# Side-chain changes in a helical minibinder against a Planctomycetaceae STAS domain-containing protein

The target was a STAS domain-containing protein from Planctomycetaceae.

Target sequence: MIDLAEGWSLTVDEGPEWLFFRLSQVSDEHELEPELAKVVWRHAEQRGRKRLVFELDHHTLLSSYLIGQLVLLHKRAEIEGGVFRLCDFAEYAHQALARMGMASRFPNYRNREDAVMGHLPQTRV

Starting binder: NDDDADARLERKFERVFDEFDRKLDEADRYSRRNGASEDEADRMENRLLDEFRRKADRLYAEMANL

All structures and binding effects described here were computed, not measured.

## Helix 2 beside the target's E33 and Y65

The first mutant was R53->K, and its predicted outcome for target engagement was a loss. On binder helix 2, R53 had formed a salt bridge with the target's E33, hydrogen-bonded to S64 and packed on Y65. Lysine kept only the Y65 packing, and binder D42 stopped packing on target K38. Arginine's broader, longer head probably bridged these polar partners more easily in this background. The starting design remained the parent.

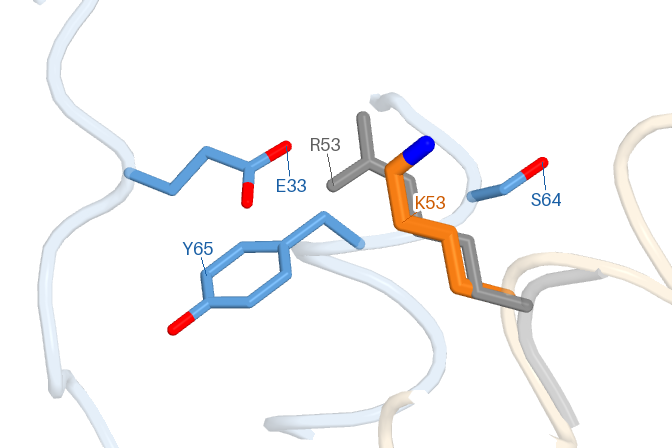
R53->K beside target E33, S64 and Y65, with the old side chain gray, the new one orange and target residues blue. Only one of the repeated predictions is pictured each time, with dashes for its possible hydrogen bonds; the discussion ignores those that don't recur across predictions.

## The middle of the binding face

The helix 1 mutant E10->K, F13->L, E14->S and D21->S was predicted to lose a great deal of affinity. In the parent, F13 had packed on the target's M100 and D21 had paired with K75, while E10 and E14 only grazed the stretch from A98 to G101. The mutant could not be placed reliably on the target. Shrinking F13 and removing D21's charge were plausible costs, but neither was tested separately.

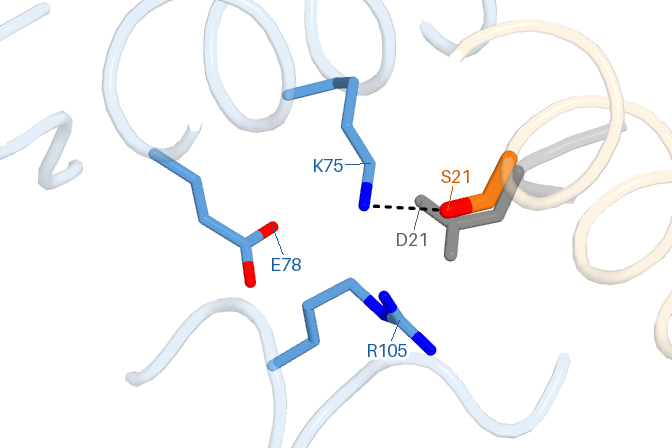
D21->S with target K75, E78 and R105.

With the parent as baseline, E10->A, F20->Y, L24->Q and L49->A together lowered predicted affinity sharply. Binder F20, L24 and L49 had all met the target's L72, and between them they also covered G68, V71 and K75. No trustworthy bound arrangement emerged. I would suspect the combination of added polarity and lost bulk over this largely hydrophobic patch, without blaming any single change.

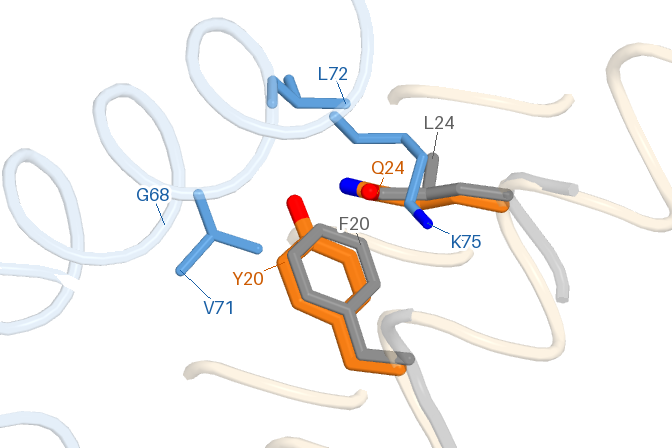
F20->Y and L24->Q with target G68, V71, L72 and K75.

For F13->Y, D21->Q, N46->R and R53->D, the computed effect on binding was strongly unfavorable. Again there was no dependable complex to inspect. The original residues had contacted the target's M100, K75, E35 and E33, respectively. Aspartate at 53 would put a negative charge near target E33, and glutamine at 21 cannot form a salt bridge, but the individual costs remained unknown. None of these combinations was kept.

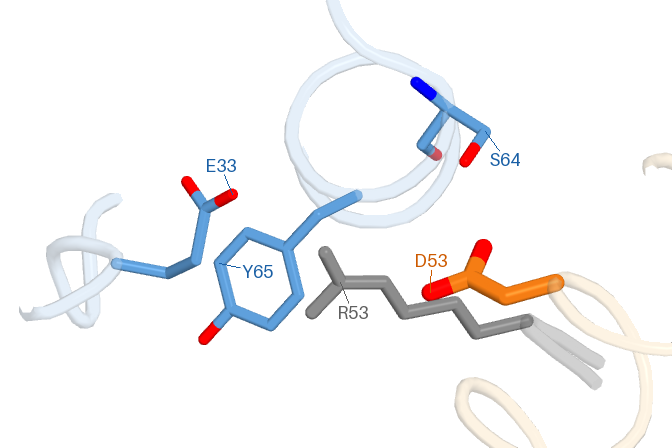
R53->D with target E33, S64 and Y65.

With D21->E alone, predicted recognition of the target was intact. Aspartate had paired with the target's K75 while sitting near the like-charged E78. The longer glutamate packed on K75 and R105 and moved its salt bridge to R105. This looked like an even trade of basic partners, and the parent stayed.

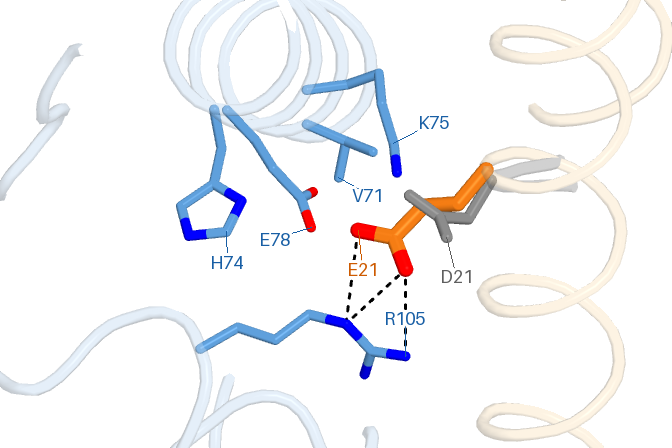
D21->E among target V71, H74, K75, E78 and R105.

Combining F20->Y with D21->E made predicted engagement worse. Binder E21 again paired with the target's R105, now packing on V71 too, and binder L49 picked up Y65. Tyrosine at 20 kept V71, packed on G68 and hydrogen-bonded to its backbone, but lost phenylalanine's contact with L72. Since D21->E alone had been neutral, the tyrosine was the likely cause. A buried hydroxyl gives up its water, and a new hydrogen bond does not always repay that.

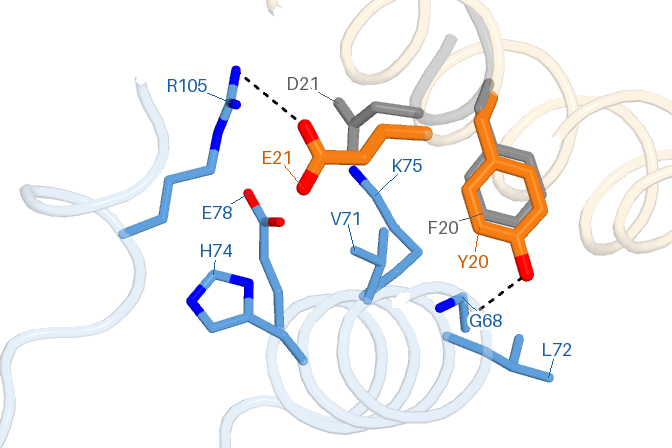
D21->E and F20->Y with target G68, V71, L72, H74, K75, E78 and R105.

## Around the target's A98 to R105

The E14->L and F17->V mutant gained predicted affinity and became the parent. On helix 1, E14 had only brushed the target's M100 and G101, whereas leucine packed on G101. Glycine leaves its backbone exposed, offering a surface for a nonpolar side chain to lie against. F17 had reached target V71, M102 and R105, and the smaller valine kept just M102. Binder Y60 also shifted from M100 to I67. The leucine's packing may have helped, or valine may have let the helix settle better, but the changes were never separated.

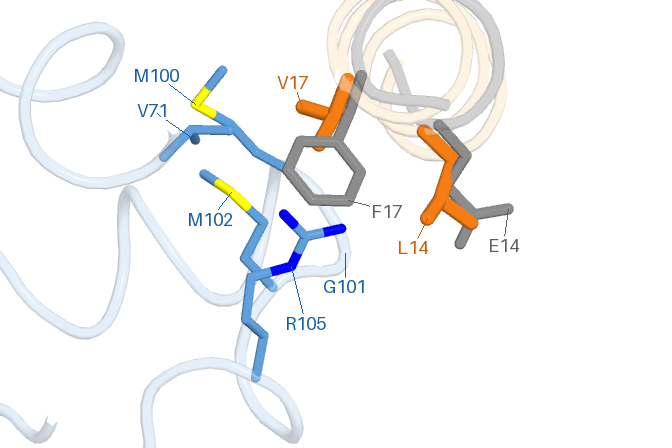
F17->V and E14->L with target V71, M100, G101, M102 and R105.

Against this new parent, E10->Q left predicted affinity about level. Glutamate had hardly reached the target's A98, R99 and G101. Glutamine, which can donate a hydrogen bond, formed one to the A98 backbone, while binder Y60 lost its packing on I67. The change was not kept.

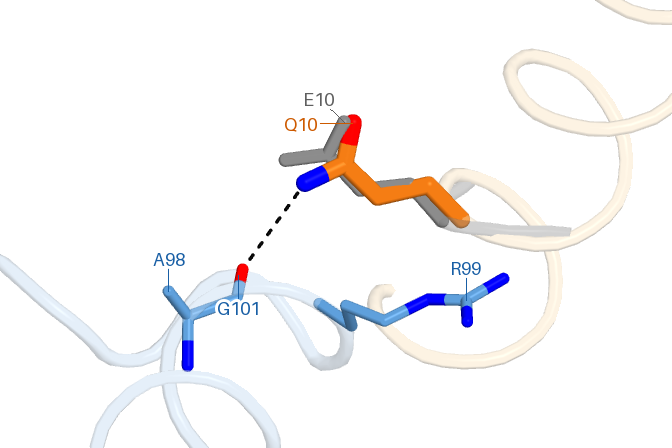
E10->Q near target A98, R99 and G101.

The computed effect of Y60->M was favorable, and this mutant became the parent. Late in helix 2, tyrosine had packed on the target's S64 and I67, while methionine packed on S64 and M100. Helix 1 gained contacts as well: E10 packed on target G101, D21 packed on K75, and D18 formed a salt bridge with R105. A flexible, nonpolar chain probably fitted this spot better than a rigid ring, letting the whole binder seat more closely.

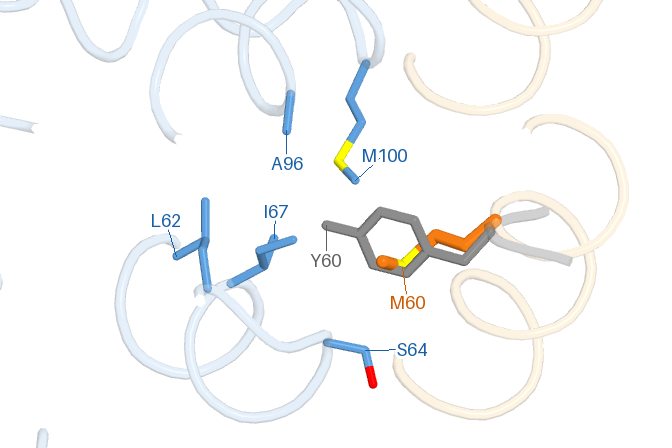
Y60->M with target L62, S64, I67, A96 and M100.

When E10->Q was tried on the M60 parent, predicted recognition was again essentially unchanged. Glutamine kept the packing on target G101 and added the hydrogen bond to the A98 backbone. At this edge of the interface, that bond may have been worth little more than one to water. The parent kept E10.

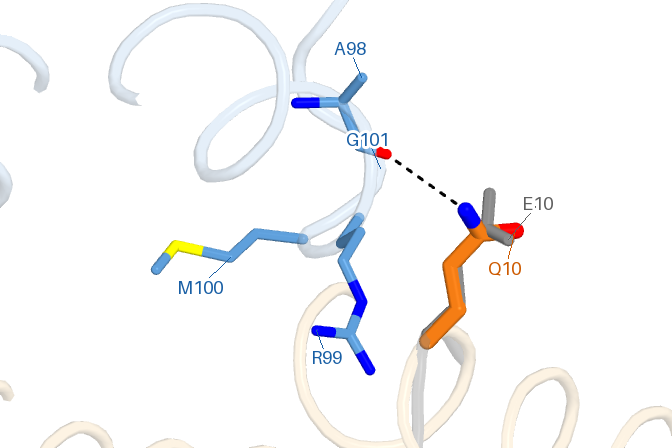
E10->Q with target A98, R99, M100 and G101.

Together, D6->Q, E10->Q, D21->E and R53->K improved predicted engagement, and all were carried forward. Q6 replaced aspartate's salt bridge to the target's R99 with a hydrogen bond to that residue's backbone. Q10 bonded to the R99 backbone too, and extended its packing from G101 to M100. E21 kept the R105 salt bridge and K75 packing and added V71, while giving up the K75 salt bridge and the closeness to E78. K53 kept the E33 salt bridge and packed on S64 instead of Y65. Binder M60 added target I67, and M63 moved from R99 to M100.

No single change could take the credit. On earlier parents, E10->Q and D21->E had been neutral and R53->K unfavorable. Lysine's hold on E33 here suggested that its value depended on the surrounding design.

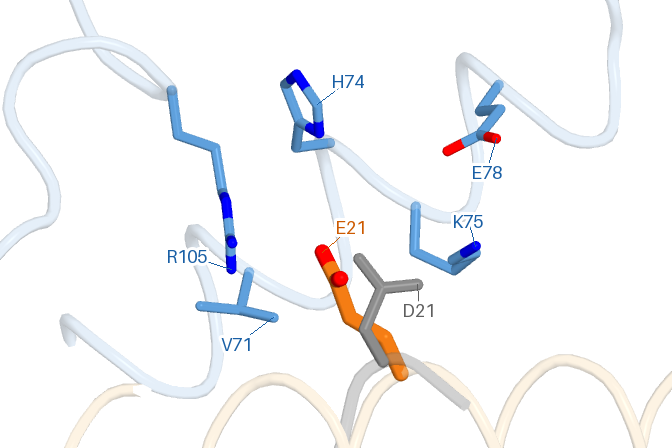
D21->E with target V71, H74, K75, E78 and R105.

## The rim and the helix 2 face

The N46->Y mutant was predicted to keep roughly the parent's affinity. On helix 2, asparagine had hydrogen-bonded to the target's E35. Tyrosine packed on E35, K38, Y65 and Q69, and hydrogen-bonded to Q69 and the backbone of A37 and K38. However, binder L49 lost target L72, K53 lost E33, and D42 switched its salt bridge from K38 to R42. Binder D39 also paired with R42, while binder E38 came near the like-charged target E45. The ring seemed to gain its contacts at its neighbors' expense, and it was not kept.

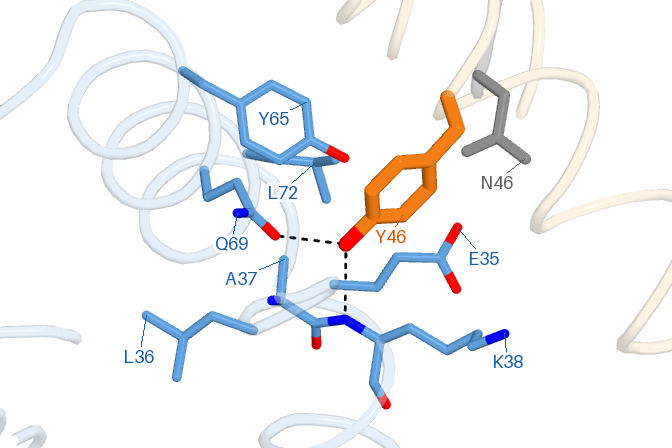
N46->Y with target E35, L36, A37, K38, Y65, Q69 and L72.

Relative to the same parent, Q6->E with Q10->K held predicted affinity near baseline. Both glutamines had hydrogen-bonded to the target's R99 backbone. Now E6 formed a salt bridge with R99, and K10 packed on R99 and G101 but no longer on M100. This end of helix 1 apparently had several comparable ways to meet the target, so the parent stayed.

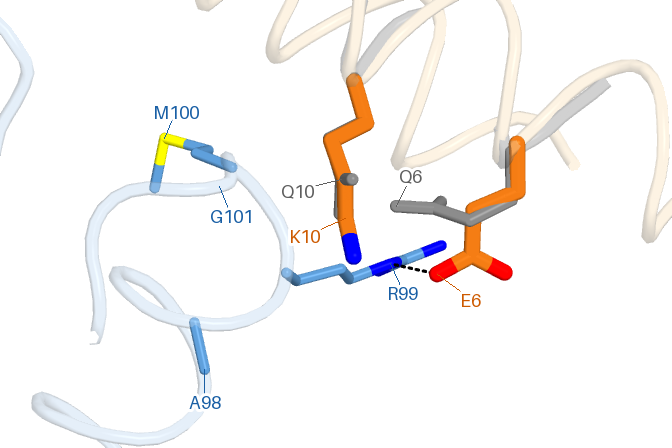
Q10->K and Q6->E with target A98, R99, M100 and G101.

For Q6->L, the computed effect on binding was negligible. Leucine replaced the backbone hydrogen bond with packing on target R99, whose side chain has a nonpolar stem. Binder Q10 also packed on R99, while L14 lost G101. The glutamine was retained, though its hydrogen bond appeared dispensable.

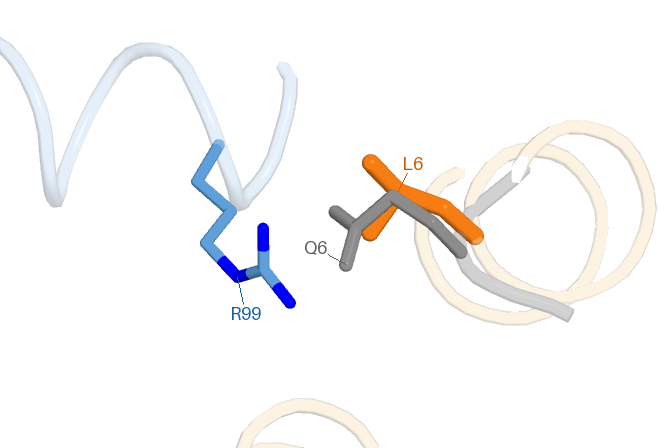
Q6->L beside target R99.

In the D42->S mutant, predicted recognition was about as good as before. On helix 2, aspartate had packed on the target's K38 and formed a salt bridge with it, whereas serine made a hydrogen bond. Salt bridges at a solvent-exposed rim often contribute little, which may explain the tolerance. The parent was unchanged.

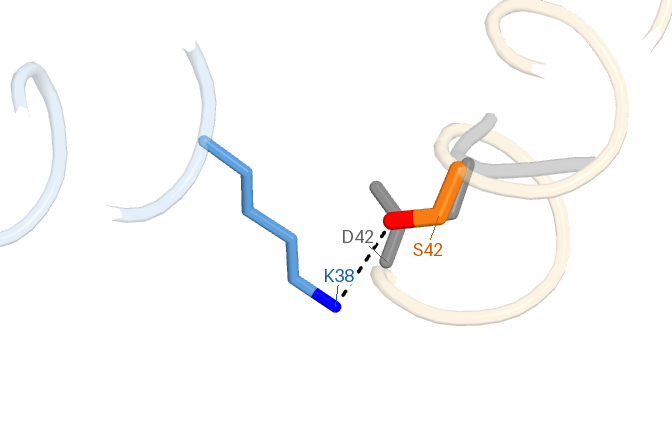
D42->S beside target K38.

E45->L likewise made no real difference to predicted engagement. The binder's glutamate had packed on target L72 and paired with R76, but leucine found no lasting contact. Binder N46 also lost its bond to target E35, binder D42 came near that same acidic residue, and binder E38 gained a salt bridge with K38. The contacts did not clearly explain why so little was lost. The change was not adopted.

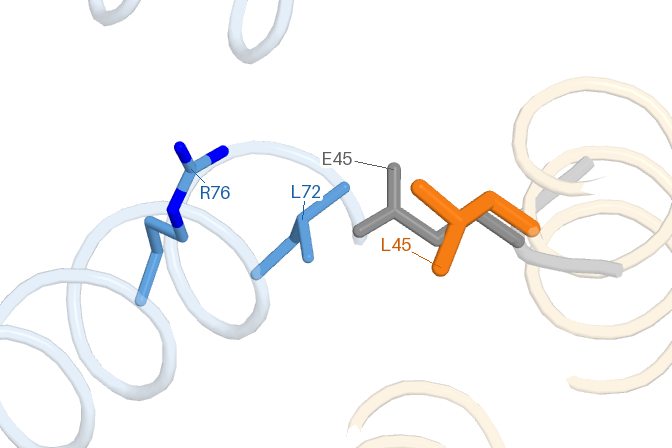
E45->L with target L72 and R76.

The F13->M, E38->Q, E45->Y and F52->Y mutant was predicted to lose much of its affinity and was dropped. M13 kept the target's M100 but lost M102. Q38 exchanged a salt bridge to R42 for hydrogen bonds to target R42 and E45. Y45 still packed on L72 but met R76 through packing instead of charge. Y52 kept G68, left I67 for M100, and hydrogen-bonded to the S64 backbone.

Elsewhere, binder Q6 lost its bond to R99, Q10 lost M100 while bonding to the A98 backbone, and D42 left K38 to join binder D39 at R42. Y52 recalled the earlier Y20, with a hydroxyl added near G68 and hydrophobic packing displaced, but it could not be singled out from the other changes.

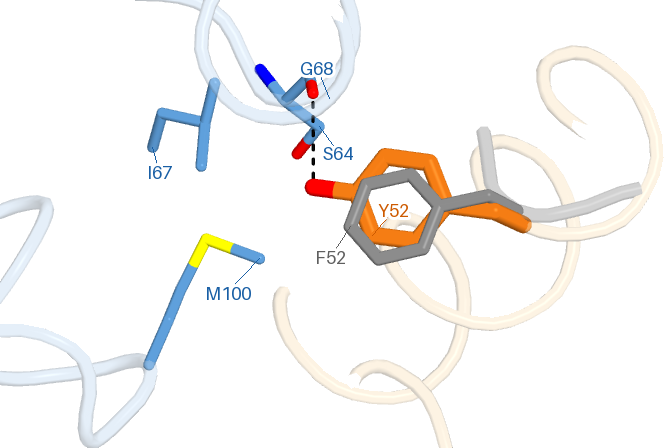
F52->Y with target S64, I67, G68 and M100.

## What this target wants from a binder

The best design carried D6->Q, E10->Q, E14->L, F17->V, D21->E, R53->K and Y60->M. It was predicted to bind far better than the start, with a confidently modelled interface.

Final binder: NDDDAQARLQRKFLRVVDEFERKLDEADRYSRRNGASEDEADRMENRLLDEFKRKADRLMAEMANL

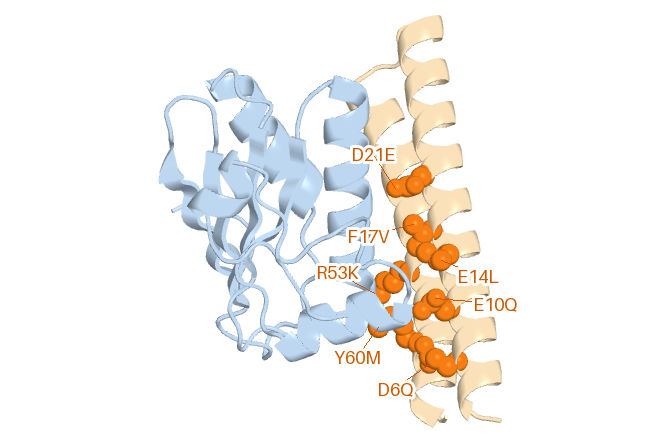
The final complex, with the target pale blue, the binder pale orange and side chains that differ from the start as orange spheres.

The predictions favored nonpolar coverage of the target's I67, G68, V71 and L72, supplied by binder V17, F20, L24, L49 and F52. They also favored it around target M100 to M102, supplied by F13, L14, M60 and M63. The clearest individual preference was methionine over tyrosine at 60.

Around that core, the models favored complementary charges: binder D18 and E21 at target R105, D25 at K75, R32 at E80, and a basic residue at 53 for E33. Binder positions 6, 10, 42, 45 and 46 tolerated quite different side chains, and extra contacts there did not by themselves raise predicted affinity.

The predictions argued against tyrosine at 20. Less directly, since these came only in combinations, they argued against tyrosine at 52, replacing F13, making L24 polar, shrinking L49, removing the charge at 21 or reversing it at 53.